# A minibinder on the strands of ribosomal protein uS17

The binder covers a surface made mostly of β-strands, where small hydrophobic patches lie among charged side chains, and reaches the target's C-terminal tail. The target is small ribosomal subunit protein uS17 from a Candidatus Helarchaeota archaeon, possibly just one domain of it. All structures and binding effects here are computed, not measured.

Target sequence: MVRDIGFEVEAPRKECDDPHCPFHGTLPLRGRIFNGIVIRQRMSDACVVRRDFLRYIPKYNRYERQHSNINCHVSPCIEISAGDAVKIAECRPISKTISFAVVELIESE

Starting binder, 74 residues: SKELIELIKKYLKDGDDEIFDEIINLVMEKYGDNEEIMDLFILAVNYVQFKTKKGQEKAKKYFEKIIKIIEKLD

Computed backbone of the complex, before any changes:
Amino acid sequence: MVRDIGFEVEAPRKECDDPHCPFHGTLPLRGRIFNGIVIRQRMSDACVVRRDFLRYIPKYNRYERQHSNINCHVSPCIEISAGDAVKIAECRPISKTISFAVVELIESE
Amino acid sequence: SKELIELIKKYLKDGDDEIFDEIINLVMEKYGDNEEIMDLFILAVNYVQFKTKKGQEKAKKYFEKIIKIIEKLD
Repeated sequence: MVRDIGFEVEAPRKECDDPHCPFHGTLPLRGRIFNGIVIRQRMSDACVVRRDFLRYIPKYNRYERQHSNINCHVSPCIEISAGDAVKIAECRPISKTISFAVVELIESE
Repeated sequence: SKELIELIKKYLKDGDDEIFDEIINLVMEKYGDNEEIMDLFILAVNYVQFKTKKGQEKAKKYFEKIIKIIEKLD
């Protein structure tokens, strides 16, 4: 049974037993939502997502490109590869380095 | 809007980072409130930094969609 995660996303068709899955487990999602690109998969349940964004620089009255690399949990029900565009959502820290989870595959490589 | 389209087409030909910086600021100025354009533009920005053939093709795809939307706003 897929639970409502509080965001407008397409739920995965596969089921999984991951207790940290936002859809099939109990991981609450709360906070910021970002789009990004998967840089690499670190483990079967973790990946690194690069998020590029625009920052306004008042001194120059212009926007500049910036990025962050975010360690994310990914449940087995969502298959990802390097280069995929994904949506990630903030969650309670799962570990010292993981406080985001992949919630949707936007576009595969 | 014609100015932005011309800059995008020039960027897709030349790959000039100075042109891309001007595109960023013009998009933010003219279409910063347009969710459809901004969603596509941020995806394009994400893919532009990849130096792979597939990444560049995806950036081009998103820029072409942006052009079509801007042309309809006329």

Substitutions are always in the binder. Each mutant is built on and compared with the incumbent, the best design so far.

## N46D and Y47F

Q: Up, down or flat: predicted binding after N46D and Y47F?

A: Down, with no reliable placement on the target. In the incumbent, both helix 3 residues touch target I37, while N46 hydrogen-bonds to the backbone of target D52 and Y47 to that of G83. A new negative charge beside D52 or the missing tyrosine hydroxyl could be responsible.

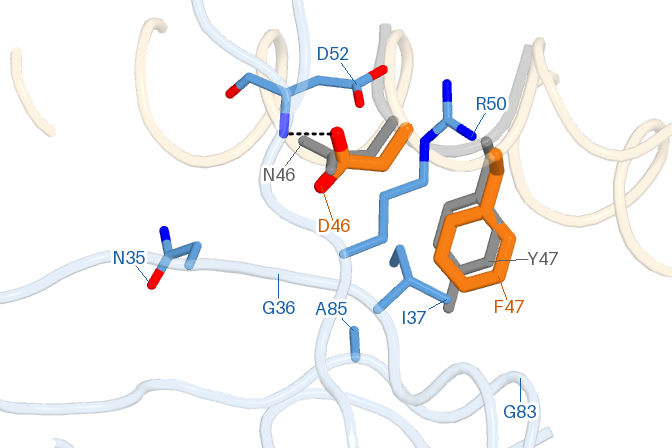
N46D and Y47F near target I37, D52 and G83, with old side chains gray, new ones orange and target residues blue. Here and below, any dashes link polar atoms that lie close in one sampled model; the text follows the consensus of the predictions, so the two can differ.

## D21R, E22W, M28Y and Q49H

Q: How do D21R, E22W, M28Y and Q49H look for binding?

A: Poor; predicted binding deteriorates, and the docking is uncertain. Helix 2 gives up the acids that paired with target R65 and R62, plausibly a costly loss. The side chains resting on target L54 and Y63 (binder M28) and R50 (binder Q49) also change.

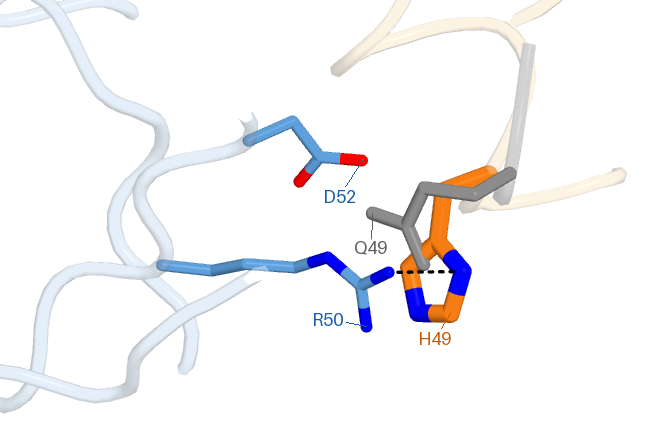
Q49H beside target R50 and D52.

## D21H, F41L, Y47K and K61M

Q: What is expected of D21H, F41L, Y47K and K61M relative to the incumbent?

A: Likely impaired binding, with no dependable model of the complex. The acid facing target R65 and the base facing E107 are removed. The rings against target L54 and I37 go too, the latter replaced by a charge ill suited to a hydrophobic patch.

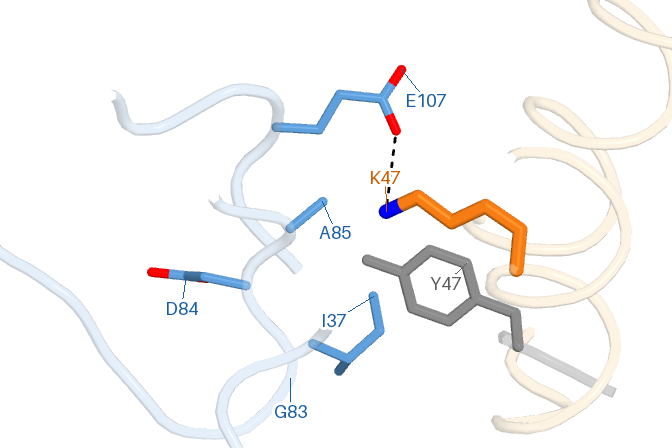
Y47K near target I37, G83 and A85.

## F20K and Y47Q

Q: I need a binder at least as good as the incumbent. Does F20K with Y47Q clear that bar?

A: No, it is predicted to fall short, and its position is unresolved. Binder F20 lay against target R65, which might repel a lysine. Glutamine offers target I37 and A85 less nonpolar surface than tyrosine did.

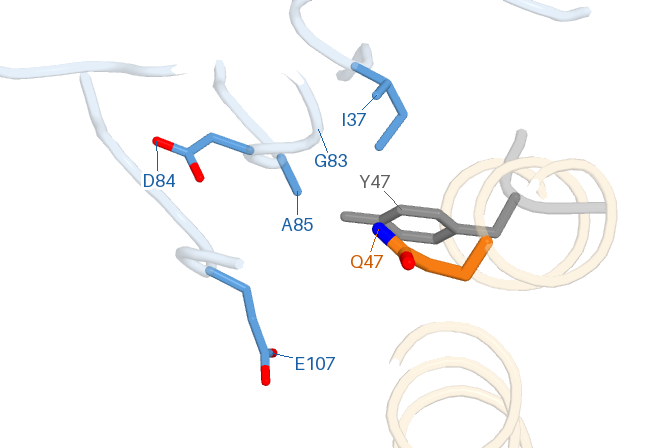
Y47Q near target I37, G83 and A85.

## N25Q and G32R

Q: Is predicted binding up, down or flat after N25Q and G32R?

A: Up, by a lot. Binder Q25 keeps asparagine's contact with target R62 and its hydrogen bond to the Y63 backbone. In the binder's loop, R32 hydrogen-bonds to target Y63, where glycine made no lasting contact. That bond may help, though the longer Q25 could also fit better. Both substitutions enter the incumbent.

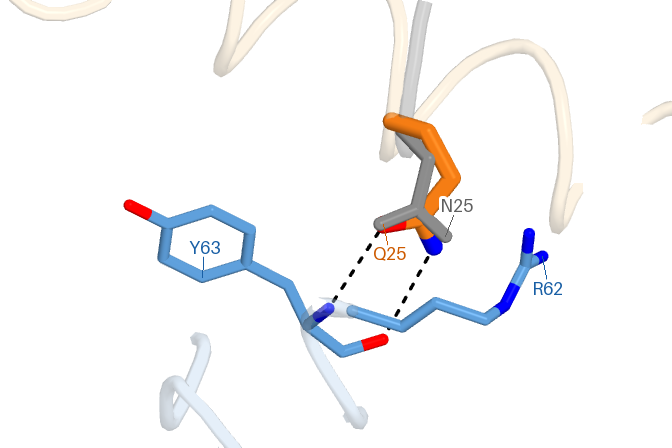
N25Q beside target R62 and Y63.

## Y47D and K58M

Q: What is the binding outlook for Y47D and K58M?

A: Very poor; modelled binding deteriorates sharply. Binder Y47 covered target I37 and bonded to the G83 and A85 backbones, whereas aspartate only grazes I37. On helix 4, M58 rests on target E107, losing lysine's contact with E109 and its bond to the S108 backbone. Both patches seem less well matched.

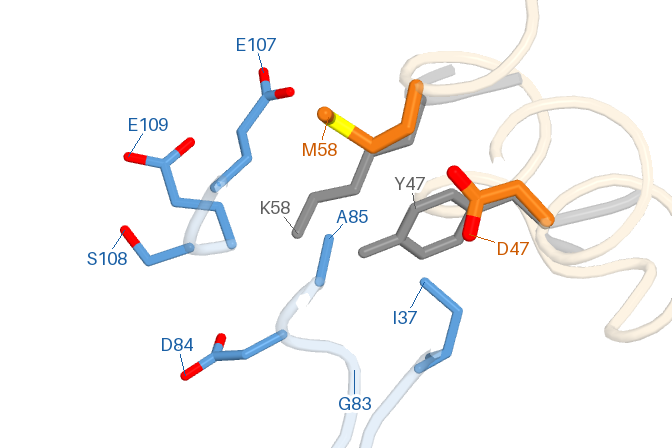
Y47D and K58M near target I37, G83, E107 and E109.

## R32A, D39Q, I42V and Y47A

Q: How should R32A, D39Q, I42V and Y47A compare with the incumbent?

A: Binding is likely impaired. The alanines give up the bond to target Y63 and the cover over I37. Binder V42 no longer reaches target L54, and Q39 merely brushes N35 and K87. A new salt bridge from binder D17 to target R65 apparently cannot offset the losses.

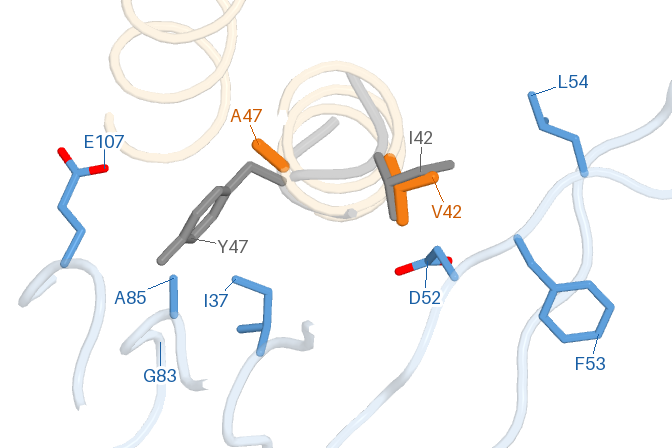
Y47A and I42V near target I37, D52 and L54.

## R32D and N46Y

Q: Does the mutant with R32D and N46Y at least equal the incumbent?

A: Yes, it roughly matches it in predicted binding, and the incumbent stays. Binder Y46 adds target R50 to its contacts with I37 and D52. However, D32 drops the bond to target Y63, and binder Y47 loses its backbone partners. Gains and losses may cancel.

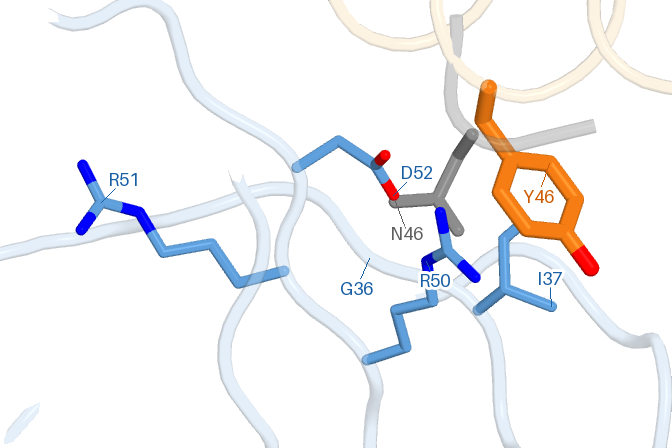
N46Y among target I37, R50 and D52.

## D17E and Q49E

Q: Up, down or flat: computed binding after D17E and Q49E?

A: Strongly up. Binder E17, longer than aspartate by one carbon, forms a salt bridge with target R65. Binder E49 leaves target R50 and pairs with R65 too, despite lying near the negative D52. Surrounding this arginine with acids probably helps, as may new bonds from binder T52 and G55 to target E109. Both substitutions are kept.

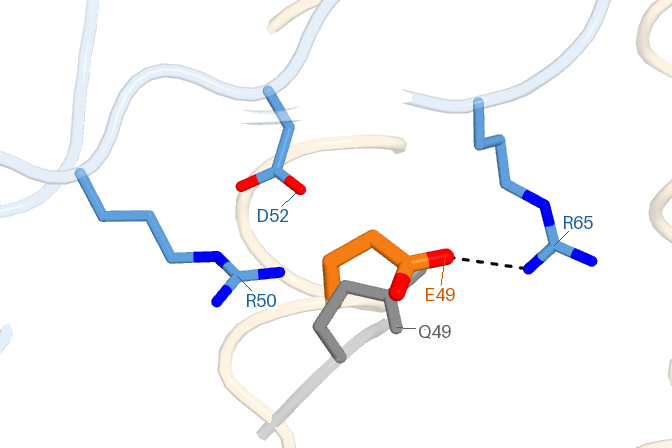
Q49E among target R50, D52 and R65.

## L43F and K54A

Q: How does L43F with K54A look for binding?

A: Poor; binding is predicted to weaken. Binder F43 extends leucine's contact with target I106 to N35, I37 and A85, but binder Y47 loses its hold on A85, suggesting crowding. A54 scarcely reaches target E109, which lysine lay against. A broader footprint at one position does not guarantee a gain.

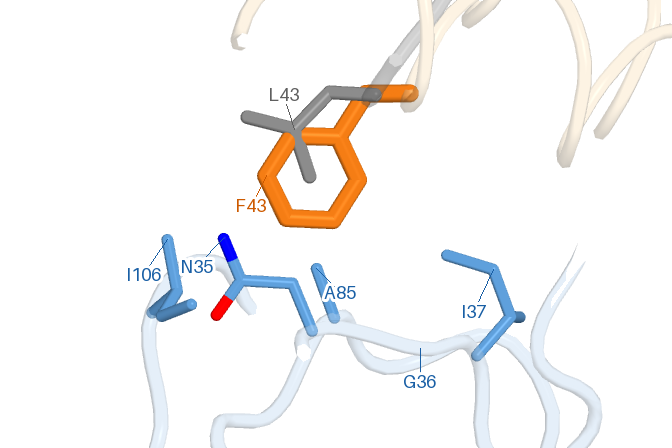
L43F among target N35, I37, A85 and I106.

## N46D and E49H

Q: What binding is expected from N46D and E49H, relative to the incumbent?

A: Likely much impaired. Binder D46 keeps asparagine's contacts but brings a negative charge close to target D52. Binder H49 hydrogen-bonds to target R50, abandoning the salt bridge with R65, and two bonds to target E109 disappear. Added repulsion and lost attraction could both contribute.

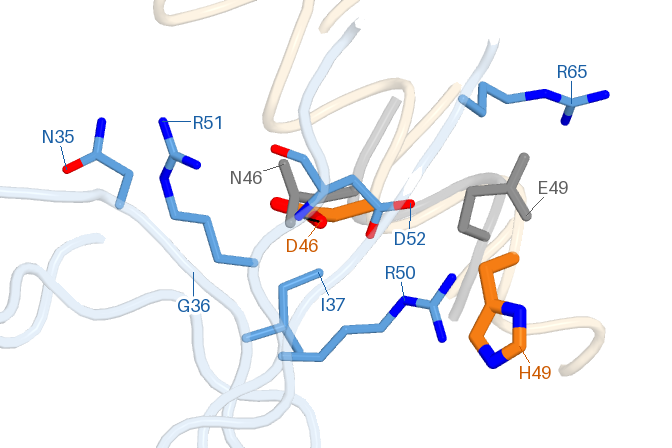
N46D and E49H near target R50, D52 and R65.

## D21M, N46E, F50A and K58F

Q: With D21M, N46E, F50A and K58F, does the binder meet the incumbent's standard?

A: No, it is predicted to fall far short, without a trustworthy docking. It loses the side chains that paired with target R65 (binder D21) and E107 (binder K58), and the ring over target I37 and G83. Position 46 again carries an acid, which target D52 may repel.

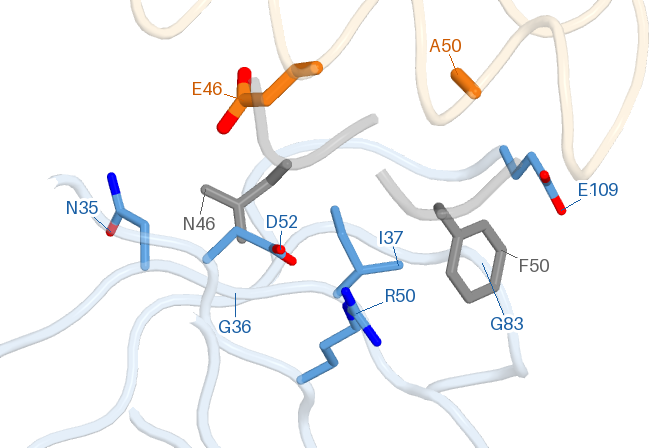
N46E and F50A near target I37, D52 and G83, with the mutant laid onto the earlier design's pose.

## D39E, Y47F, F50L and K58R

Q: Does predicted binding go up, down or stay flat after D39E, Y47F, F50L and K58R?

A: Up. Binder E39 reaches target N35 and forms a salt bridge with K87, where aspartate had no steady partner. F47 and L50 keep target I37 covered. F47 cannot make tyrosine's hydrogen bonds, but R58 now bonds to the target's G83 backbone while still pairing with E107. The hydroxyl thus seems dispensable in this combination. All four are carried forward, with none singled out as the cause.

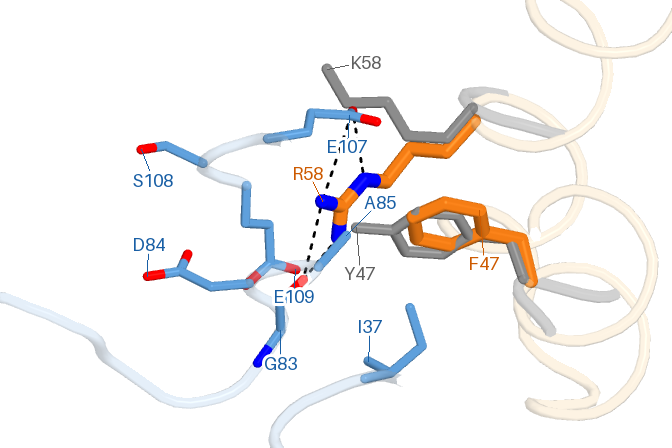
Y47F and K58R near target I37, G83, A85 and E107.

## L43I and V45L

Q: How do the binding prospects look with L43I and V45L?

A: Unremarkable, with predicted binding about unchanged, so neither is kept. Binder I43 touches target N35 and I106, as leucine did. Where valine only grazed target D52, L45 lies against D52, F53, L54 and R65. Binder F41 and I42 lose target L54, however, suggesting that packing is merely redistributed.

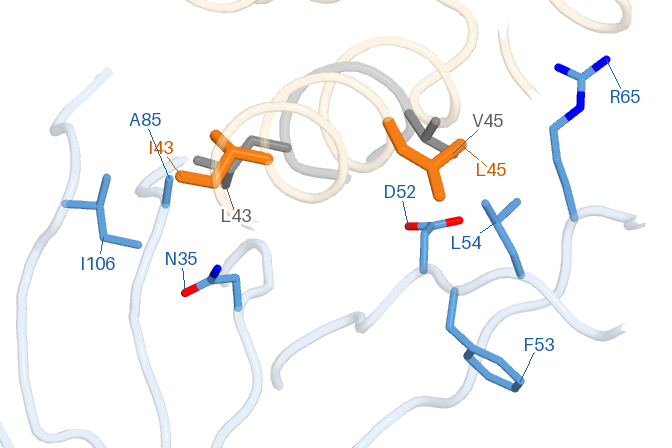
V45L and L43I near target N35, L54, R65 and I106.

## F20L, F41V, V45D and K61N

Q: What is the expected effect of F20L, F41V, V45D and K61N against the incumbent?

A: Binding is likely severely impaired, and no convincing complex emerges. The rings on target R65 and L54 become smaller side chains, an acid arrives near target D52, and the lysine paired with E107 is gone. Any of these might matter.

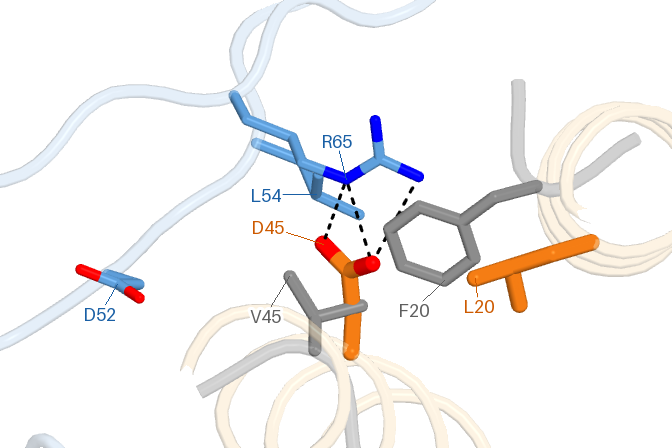
V45D and F20L near target D52, L54 and R65.

## E17R and F41Q

Q: Is E17R with F41Q at least as good as the incumbent?

A: No, its modelled binding falls short. Binder R17 puts a positive charge beside target R65 in place of a salt bridge. Polar Q41 hardly meets target L54, which phenylalanine covered. Both changes plausibly cost something.

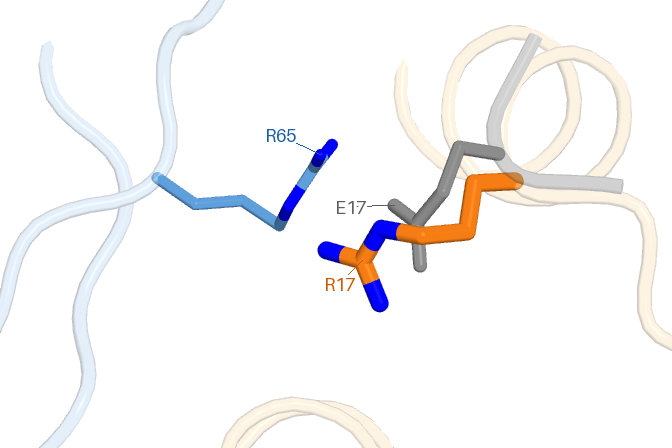
E17R beside target R65.

## N34H and V45L

Q: Up, down or flat: predicted binding after N34H and V45L?

A: Flat, and the incumbent stands. Binder loop position 34 makes no lasting target contact with either residue. L45 again spreads across target D52, F53, L54 and R65 while binder F41 and I42 lose L54, supporting the idea of an even trade.

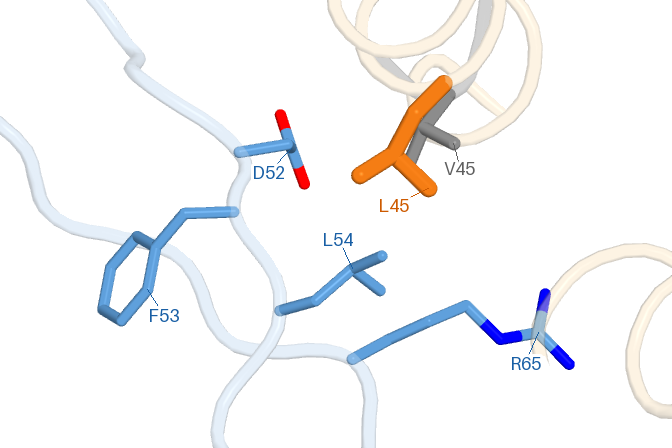
V45L against target D52, F53, L54 and R65.

## What this target wants

The best design carries D17E, N25Q, G32R, D39E, Y47F, Q49E, F50L and K58R. Its interface is confidently modelled, and its predicted binding is far better than the starting design's.

Final sequence: SKELIELIKKYLKDGDEEIFDEIIQLVMEKYRDNEEIMELFILAVNFVELKTKKGQERAKKYFEKIIKIIEKLD

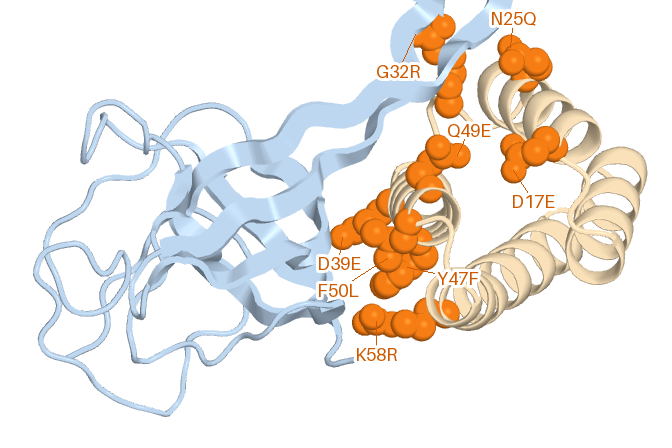
The whole final complex, with the target pale blue, the binder pale orange and side chains that differ from the start as orange spheres.

Every mutant combines substitutions, so preferences at single positions are inferences.

The predictions favor acids facing the target's basic residues: binder E17, D21 and E49 around R65, E22 at R62, and E39 at K87. The target's acidic end, E107 and E109, suits the bases K54, R58 and K61 on binder helix 4.

They also favor hydrophobic cover. Binder F47 and L50 sit on target I37, while I24, M28, F41 and I42 surround target L54. Binder L43 meets target I106, and F20 lies along target R65. Neutral N46 and Q25 bond to the target backbone at D52 and Y63. Binder R32 also bonds to target Y63, though one mutant holds level without it.

The predictions argue against acids at binder 45 or 46 near target D52, although E49, which also reaches R65, is tolerated. They likewise disfavor bases at binder 17, 20 or 21, losing the ring at 47, and shrinking 41. Extra bulk at 43 or 45 brings no predicted gain in the combinations tried.